# A nanobody against a RelE/ParE family toxin

The starting design is a 113-residue nanobody (VHH) whose modelled position on its target is uncertain. That target is a type II toxin-antitoxin system RelE/ParE family toxin from Actinomycetota, or possibly one domain of it. All structures and effects described here come from computational prediction rather than measurement.

Target sequence: MQTFISVKYEVKFTGGALRDLDALPSAIAWAVLAFCDGPLAENSKRVGKALRNQLNGLHSARRGESRIIYRVDETVVTVDVVRIRHRAQAYQGKA

Starting nanobody: QVQLQESGGGLVQAGGSLRLSCAASGNTDKFQAMGWYRQAPGKEREFVAAISIAGITKYADSVKGRFTISRDNAKNTVYLQMNSLKPEDTAVYYCASEDGEYWGQGTQVTVSS

The two are predicted to dock like this:
């Protein structure tokens, strides 16, 4: 028997993620908030992929030009957004 | 199918406070993040604040520390508490869905010196 109803996770932002969101242009911030309210909360493991090595325990999902880095805690049914990286910012001194 | 109704605008003296409300009705299953924009005469519409359904907020720099956005998900209503108002805050304030797809008709806020 298949369930077609996803469990909706509570999405929280770390201080780092809040600062990242604050720095985004408004249109991009709106897109990130909408993603977190819907797809991320409903299907956190499907909408992104697990990261490896030094980033073990984190996931990454892409929304347009932004990457959302997050941790899924199935025990308390939460998603902790750790970072939001905008693709244009990836060129700023990170060579 | 979706209606946004702003209220709470008016005339207030500089330094004063106002609280705007925006009630969403209709097919609100499609409203997740909501927010406010404003437009002064002769100026472009500008972002003011947004709030996600989980309560995550974003503010324009010009209003940080003075304005607070909040929401009551049971009522599908978003609020904008505006403190320490300045004449520069005079504008029509619009409630908007996440990306501006749906807008209210606007409510006038006038701040006199």
């Amino acid at each position: 028997m298949q369930t077609f109803i996803s469990v909706k996770y509570e999405v929280k932002f770390t201080g780092g993620a809040l600062r990242d969101l604050d720095a985004l242009p408004s249109a991009i911030a709106w897109a990130v908030l909408a993603f977190c309210d819907g797809p991320l909360a409903e299907n956190s493991k499907r909408v992104g992929k697990a990261l490896r090595n030094q980033l073990n325990g984190l996931h990454s999902a892409r929304r347009g030009e932004s990457r959302i880095i997050y941790r899924v805690d199935e025990t308390v049914v939460t998603v902790d957004v750790v970072r939001i990286r905008h693709r244009a910012q990836a060129y700023q001194g990170k060579a | 199918q979706v209606q946004l109704q702003e209220s709470g605008g008016g005339l207030v003296q500089a330094g004063g406070s106002l609280r705007l409300s925006c009630a969403a009705s209709g097919n609100t299953d499609k409203f997740q993040a909501m927010g406010w924009y404003r437009q002064a005469p002769g100026k472009e519409r500008e972002f003011v604040a947004a709030i996600s359904i989980a309560g995550i907020t974003k503010y324009a720099d010009s209003v940080k520390g003075r304005f607070t956005i909040s929401r009551d998900n049971a009522k599908n209503t978003v609020y904008l508490q505006m403190n320490s108002l300045k004449p520069e805050d005079t504008a029509v304030y619009y409630c908007a869905s996440e990306d501006g797809e749906y807008w209210g008709q606007g409510t006038q806020v006038t701040v006199s010196s």

Residues are numbered sequentially along each chain, not by an antibody scheme. Each mutant is made from the best design so far and compared with it.

## Across the binding loops

When introduced into this binder, G to L at position 35 in CDR1 and S to V at position 52 in CDR2 are predicted to impair binding. Both add hydrophobic bulk, but neither parent nor mutant has a reliable placement, so contacts cannot explain the loss. The starting design stays.

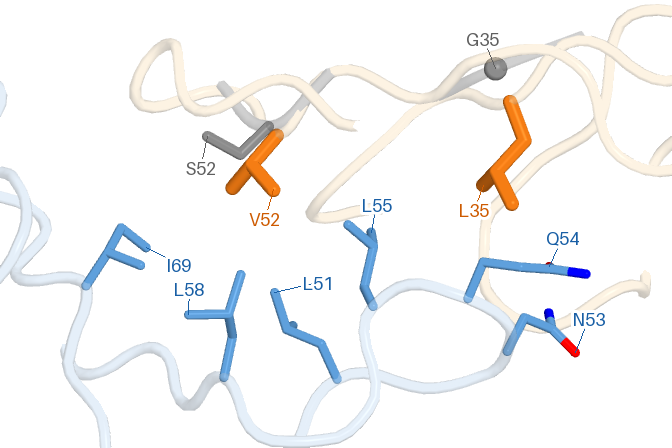
The changes at 35 and 52, with the old binder laid onto the new pose near target L51, N53, Q54 and L55; in close-ups, old side chains are gray, new ones orange and target residues blue. Dashes in these pictures mark polar contacts in a single prediction; the text goes by what most predictions agree on, which may be fewer bonds.

After A to P at position 33 in CDR1, the predicted affinity is much higher. The binder now settles into a defined pose, with P33 against the target's helical residues W30, L33, A34 and D37. Proline offers a compact nonpolar ring and restricts the backbone, so it may both fit this surface and steady the loop. The change is carried forward.

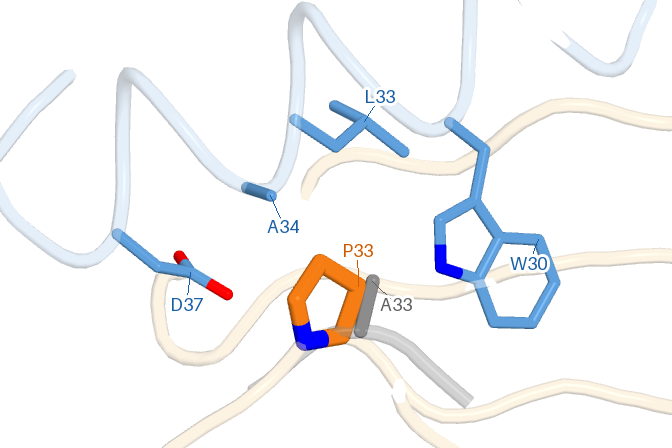
A to P at position 33, with target W30, L33, A34 and D37.

Carrying D to E at position 99 in CDR3, the binder forms a modelled interaction that roughly matches that of the best design so far. The longer side chain still rests on target W30, adds contact with target A31 and hydrogen-bonds to its backbone. Binder P33 meanwhile loses touch with target D37, which may offset the gain. The change is not kept.

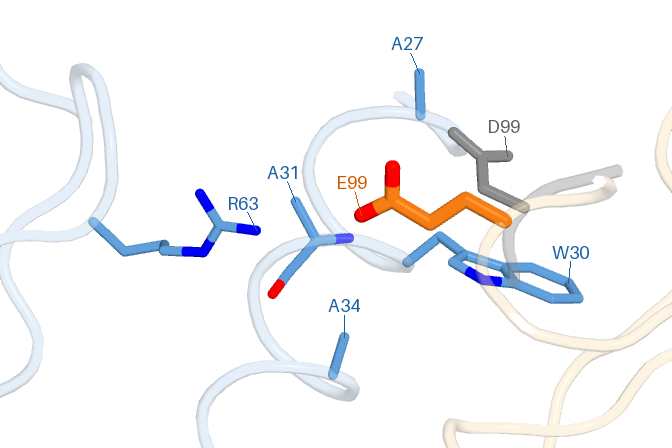
D to E at position 99, with target A27, W30, A31, A34 and R63.

The model suggests that I to V at position 53 in CDR2 leaves affinity about where it was. Both residues lie against target D37 and hydrogen-bond to it through their own backbone, so the extra carbon of isoleucine seems dispensable. I53 remains.

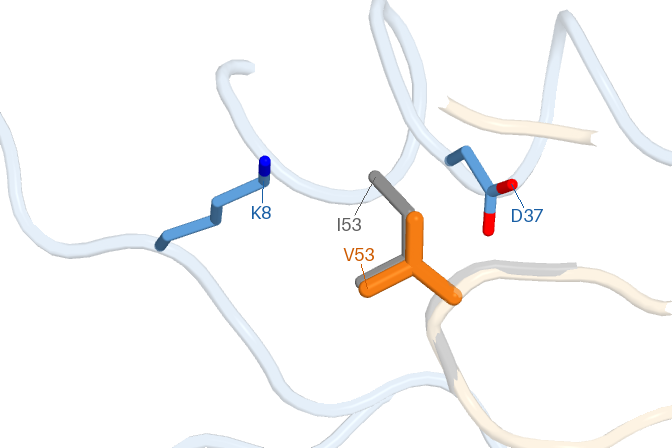
I to V at position 53, with target K8 and D37.

If F to Y at position 31, I to W at position 53 and D to E at position 99 are applied together, predicted binding goes up. Binder F31 has no lasting contact, whereas Y31 lies against target K8, whose long side chain can suit an aromatic ring. W53 preserves the contacts with target D37, E99 stays on target W30, and the binder's A54 gains a backbone hydrogen bond to D37. E99 alone makes little difference, which points toward the aromatics or the combination. All three changes are carried forward.

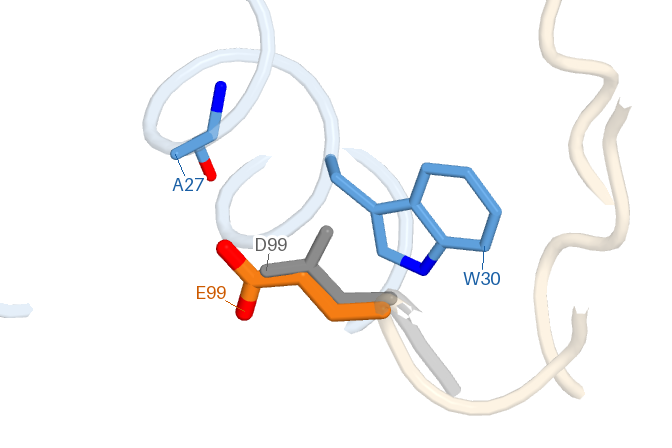
D to E at position 99 in the triple mutant, with target A27 and W30.

When introduced together in CDR1, Y to W at position 31, Q to A at position 32 and P to I at position 33 sharply impair predicted binding. In the parent, these positions meet target K8, graze D37 and cover W30, L33 and A34, respectively. The mutant cannot be placed reliably. Losing the proline is a plausible cause, though it is not isolated, and the mutant is dropped.

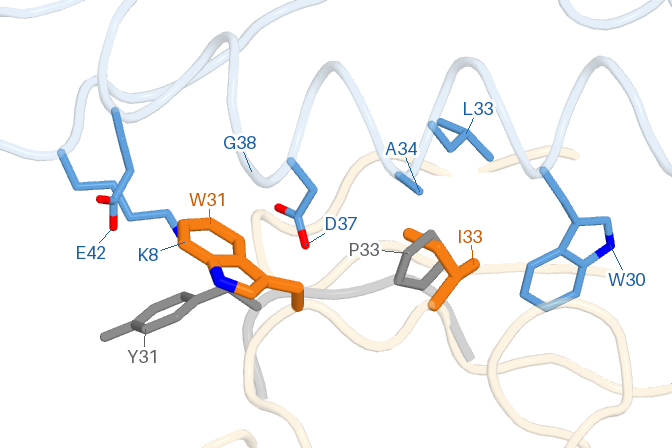
The changes at 31 and 33, with target K8, W30, L33, A34 and D37.

## The far end of CDR2

After K to Q at position 58, the computed affinity is much lower. Binder K58 hydrogen-bonds to the backbone of target L21, D22 and L24 and lies against A29, whereas Q58 reaches only L21. Backbone carbonyls exposed where a helix gives way to a loop make a good site for an ammonium group, and the shorter, neutral glutamine probably cannot serve them all. K58 stays.

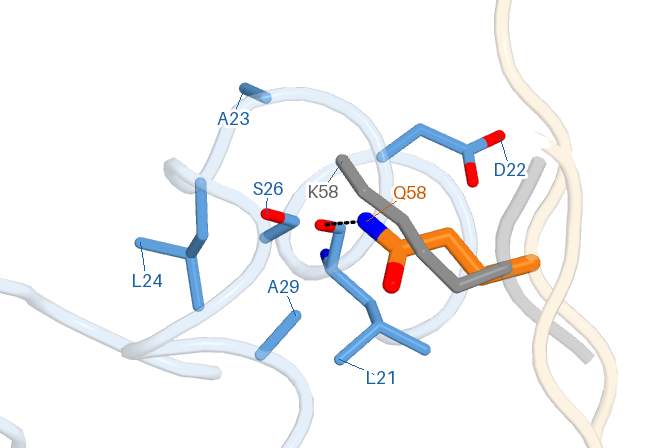
K to Q at position 58, with target L21, D22, L24 and A29.

Carrying Y to H at position 59, the binder is predicted to hold the target about as well as the best design so far. Either ring only brushes target D22, as expected at the rim of an interface. The hydrogen bond from the binder's A54 to target D37 disappears at no evident cost. Y59 is retained.

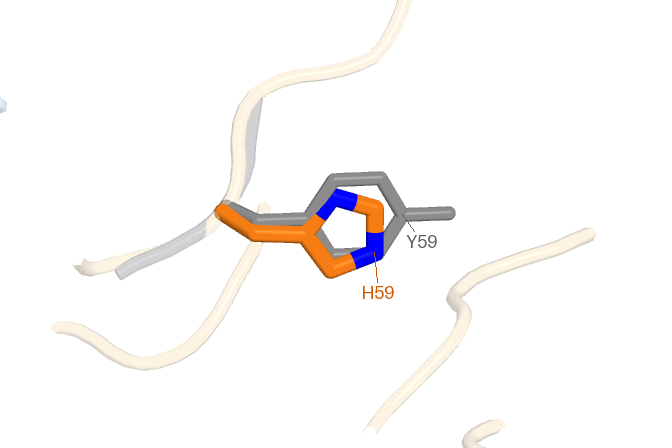
Y to H at position 59, with no target residue close enough to be drawn.

## CDR1 and its neighbours

The model suggests that Y to F at position 31 with P to A at position 33 leaves affinity far lower than before. Binder F31 fails to hold target K8. A33 still touches target W30 and L33 and makes a backbone hydrogen bond to D37, but it loses A34. The result agrees with the earlier gain from proline, although both reversions may contribute. Neither is kept.

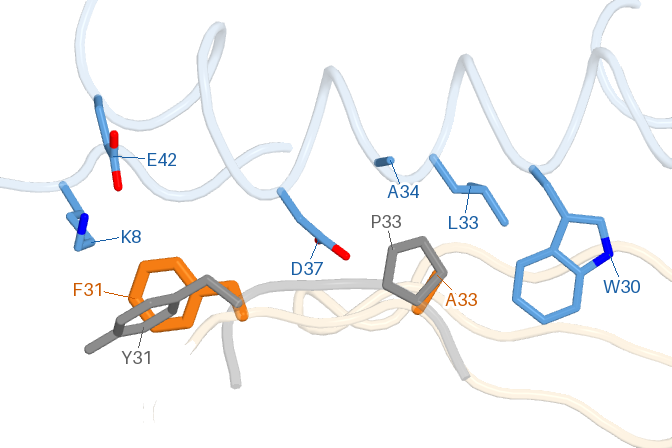
The changes at 31 and 33, with target K8, W30, L33, A34 and D37.

If P to I at position 33 and S to R at position 97 in CDR3 are applied, modelled binding goes down steeply. I33 covers the same target residues as proline, plus D37, while R97, like serine, only skims W30. Binder K58 gains target S26, but W53 no longer nestles against D37 and A54 loses its bond to it. Branched isoleucine may disturb the adjacent CDR2, or the bulky arginine may fit poorly. The mutant is set aside.

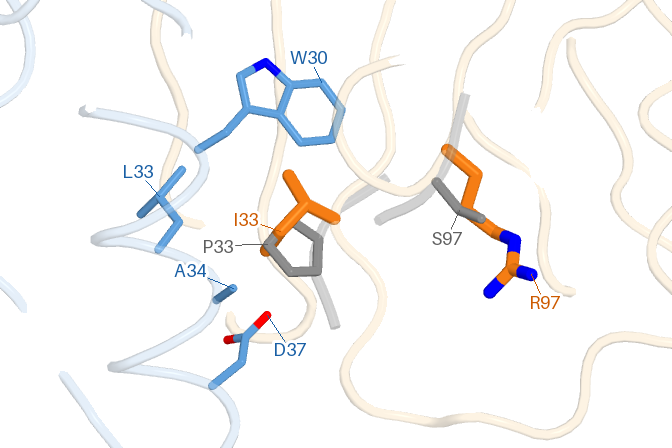
The changes at 33 and 97, with target W30, L33, A34 and D37.

When introduced into CDR2, S to T at position 52 and Y to F at position 59 are predicted to impair binding severely. Binder S52 touches target L33, and T52 extends to D37 as well. Again W53 loses its close fit to D37 and A54 its hydrogen bond, while F59 gives up a marginal contact with target D22. Since position 59 tolerates histidine, crowding by threonine's extra methyl is the likelier cause, though untested alone. Both changes are discarded.

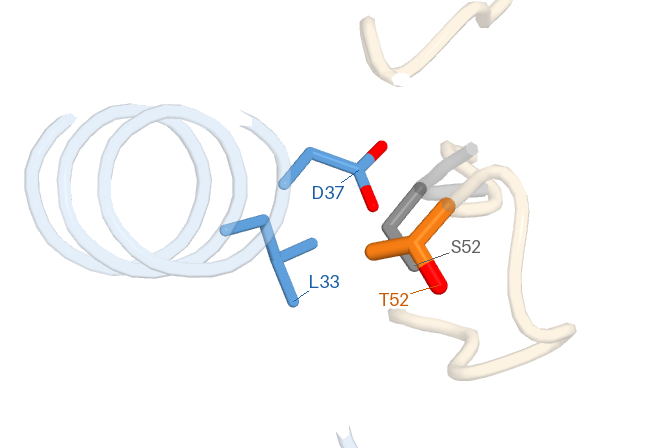
S to T at position 52, with target L33 and D37.

After Y to N at position 31, P to K at position 33 and Y to F at position 59, the expected affinity is much lower. The model finds no dependable pose. The mutant removes the ring beside target K8 and puts a charge where proline meets the nonpolar W30, L33 and A34. Either could be costly, and none of the changes is kept.

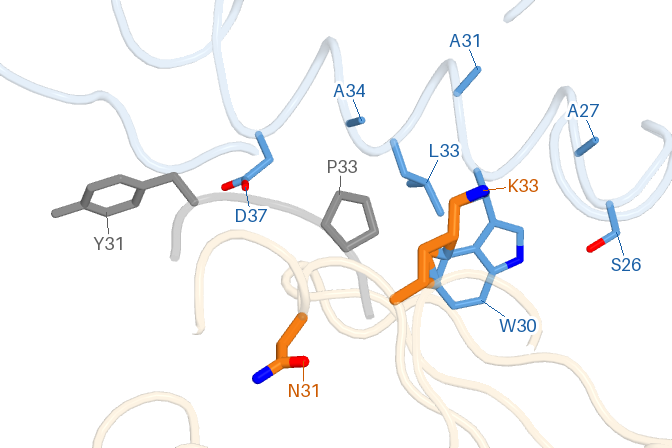
The changes at 31 and 33, with target W30, A31, L33, A34 and D37.

## Position 50 and the surrounding loops

Carrying A to F at position 50 in CDR2 and E to G at position 98 in CDR3, the binder forms a stronger predicted interaction than the best design so far. Binder A50 reaches only target W30, whereas F50 spreads across S26, A29, W30 and L33. Position 98 just grazes W30 in both forms. Binder K58 gains target S26 and E99 gains A34, while framework F47 loses W30. The ring plausibly fills space along the helix, but removing the glutamate may also help. Both changes are carried forward.

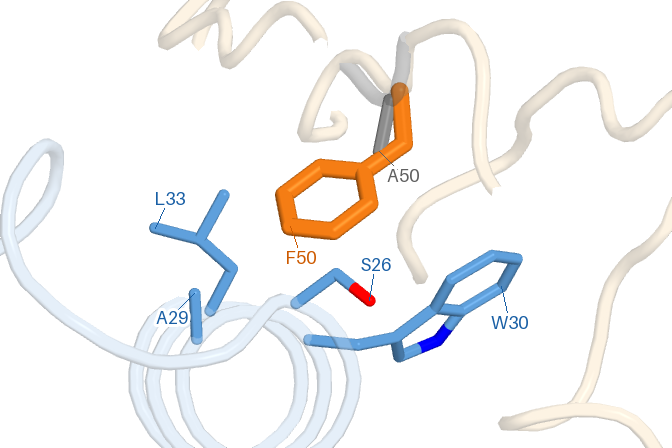
A to F at position 50, with target S26, A29, W30 and L33.

The model suggests that F to I at position 50 with A to I at position 96 in CDR3 leaves affinity essentially unchanged. I50 keeps target W30 and L33 but gives up S26 and A29, and binder K58 also loses S26. I96 presses against W30, which alanine hardly reaches, so nonpolar contact gained here may replace what is lost. F50 and A96 stay.

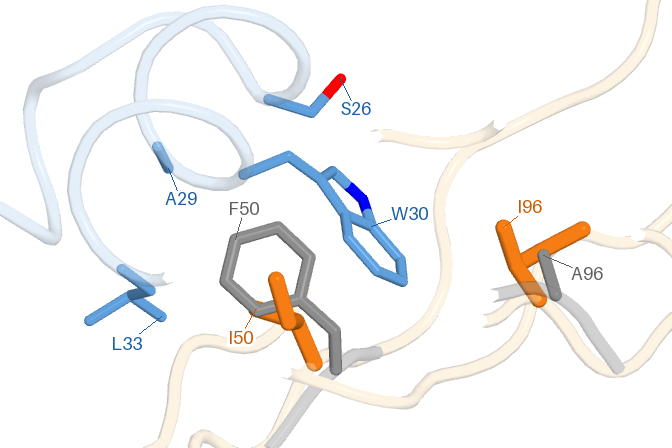
The changes at 50 and 96, with target S26, A29, W30 and L33.

If F to Y at position 50, S to V at position 52 and K to N at position 58 are applied, predicted binding falls sharply. The placement becomes uncertain, so new contacts cannot be read. Asparagine is even shorter than the glutamine tried at 58 and probably cannot replace lysine's bonds to the target backbone. Valine also branches where serine meets target L33. The mutant is dropped.

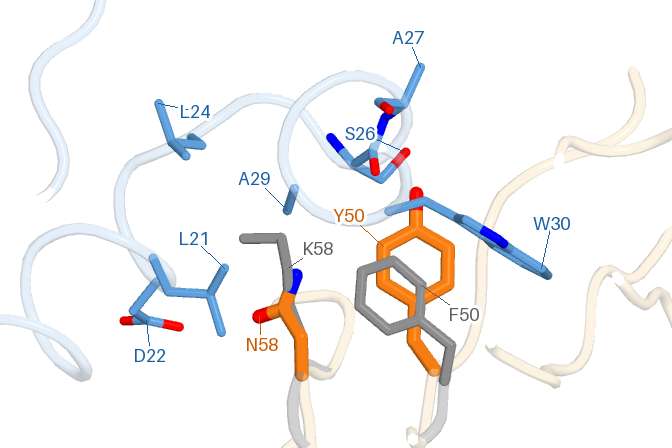
The changes at 50 and 58, with the mutant laid onto the earlier design's pose near target L21, D22, L24, S26 and W30.

When introduced together, G to Y at position 35 and I to G at position 56 in CDR2 greatly impair modelled binding. No trustworthy pose remains. Binder G35 lies just within reach of target W30 and may have no room for a ring, while glycine at 56 removes the side chain that covers target F13 and L33. Neither change is kept.

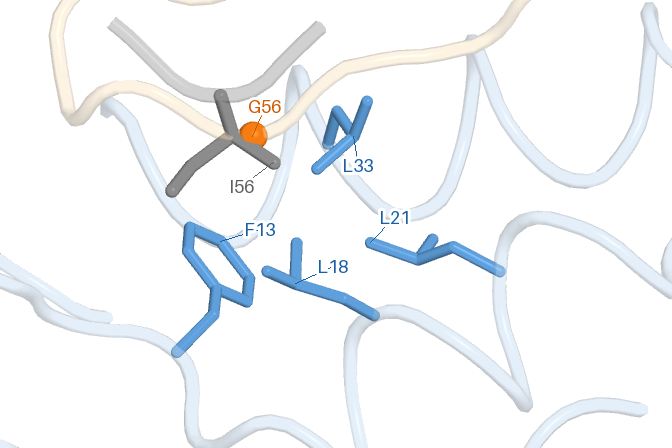
I to G at position 56, with target F13, L18, L21 and L33.

After Q to R at position 32, A to E at position 54 and G to L at position 100 in CDR3, the computed affinity is far lower. Position 32 remains marginal to target D37. E54 trades alanine's contacts with target V11 and D37 for a salt bridge to K8, close to the like charge of E10. L100 leans on target W30, binder I56 gains L18, and G98 bonds to W30 through its backbone. However, binder F50 loses target S26, E99 loses W30, and K58 loses its bond to L21. Repulsion and a shifted fit may outweigh the gains, and the mutant is set aside.

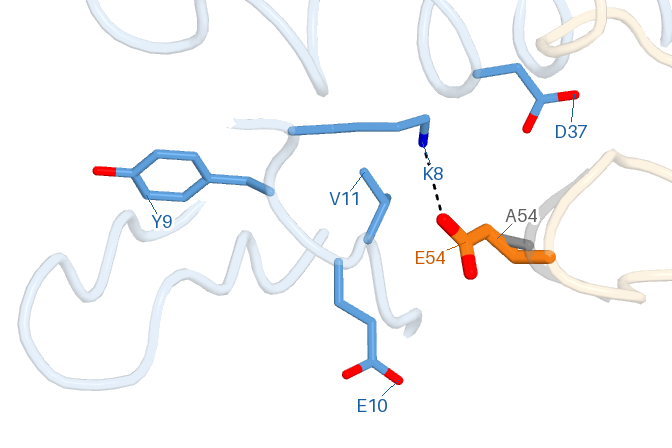
A to E at position 54, with target K8, E10, V11 and D37.

Carrying only F to Y at position 50, the binder has a predicted interaction on a par with that of the best design so far. Y50 stays against target S26 and W30 and hydrogen-bonds to the S26 backbone, but loses A29 and L33, while binder K58 loses S26. The exchange seems even, which shifts suspicion in the earlier Y50 mutant toward V52 and N58. F50 remains.

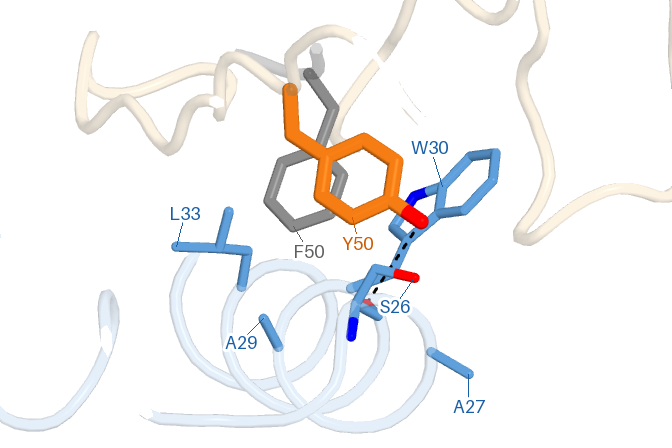
F to Y at position 50, with target S26, A29, W30 and L33.

The model suggests that Y to L at position 31, F to W at position 50 and G to I at position 98 together leave affinity much lower than before. The binder no longer has a settled position. Tryptophan may be too large for the space along target S26 to L33, but losing the ring beside target K8 or adding bulk at 98 could also be responsible. The changes are not kept.

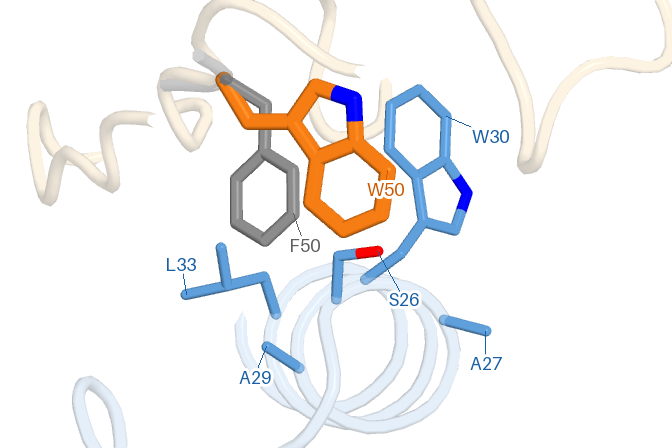
F to W at position 50, with target S26, A29, W30 and L33.

## What the target wants from a binder

The best design overall differs from the start by Y31, P33, F50, W53, G98 and E99. It has a confidently modelled interface and is predicted to bind far better than the starting nanobody.

Final nanobody: QVQLQESGGGLVQAGGSLRLSCAASGNTDKYQPMGWYRQAPGKEREFVAFISWAGITKYADSVKGRFTISRDNAKNTVYLQMNSLKPEDTAVYYCASGEGEYWGQGTQVTVSS

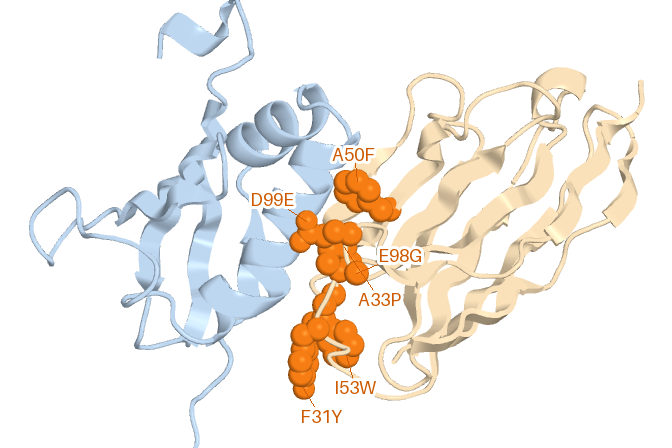
The whole final complex, with the target pale blue, the binder pale orange and the side chains that differ from the start as orange spheres.

The predictions favor nonpolar cover for the target's helical face around W30 and L33. Proline at binder position 33 is the clearest single gain, and every mutant that replaces it fares much worse. Position 50 suits phenylalanine or tyrosine, or isoleucine when paired with I96. Framework Y37 and F47 extend the cover over target W30 and S26, and binder I56 reaches target F13 and L33.

Around this patch, the predictions favor lysine at 58, whose bonds to the backbone of target L21, D22 and L24 glutamine cannot replace. Binder W53 and A54 hold target D37 through their backbones, and Y31 lies against target K8. Salt bridges join binder K64 to target D22 and binder E99 to target R63, though their worth is not tested separately. Modest substitutions at 53, 59 and 99 are tolerated.

The clearest thing to avoid is losing P33 or K58. Evidence from combined changes also argues against branching at 52, bulk at 35, an acid at 54 near target E10, and stripping the side chain from 56. Added contacts count for little in these models when they come at the expense of the existing fit.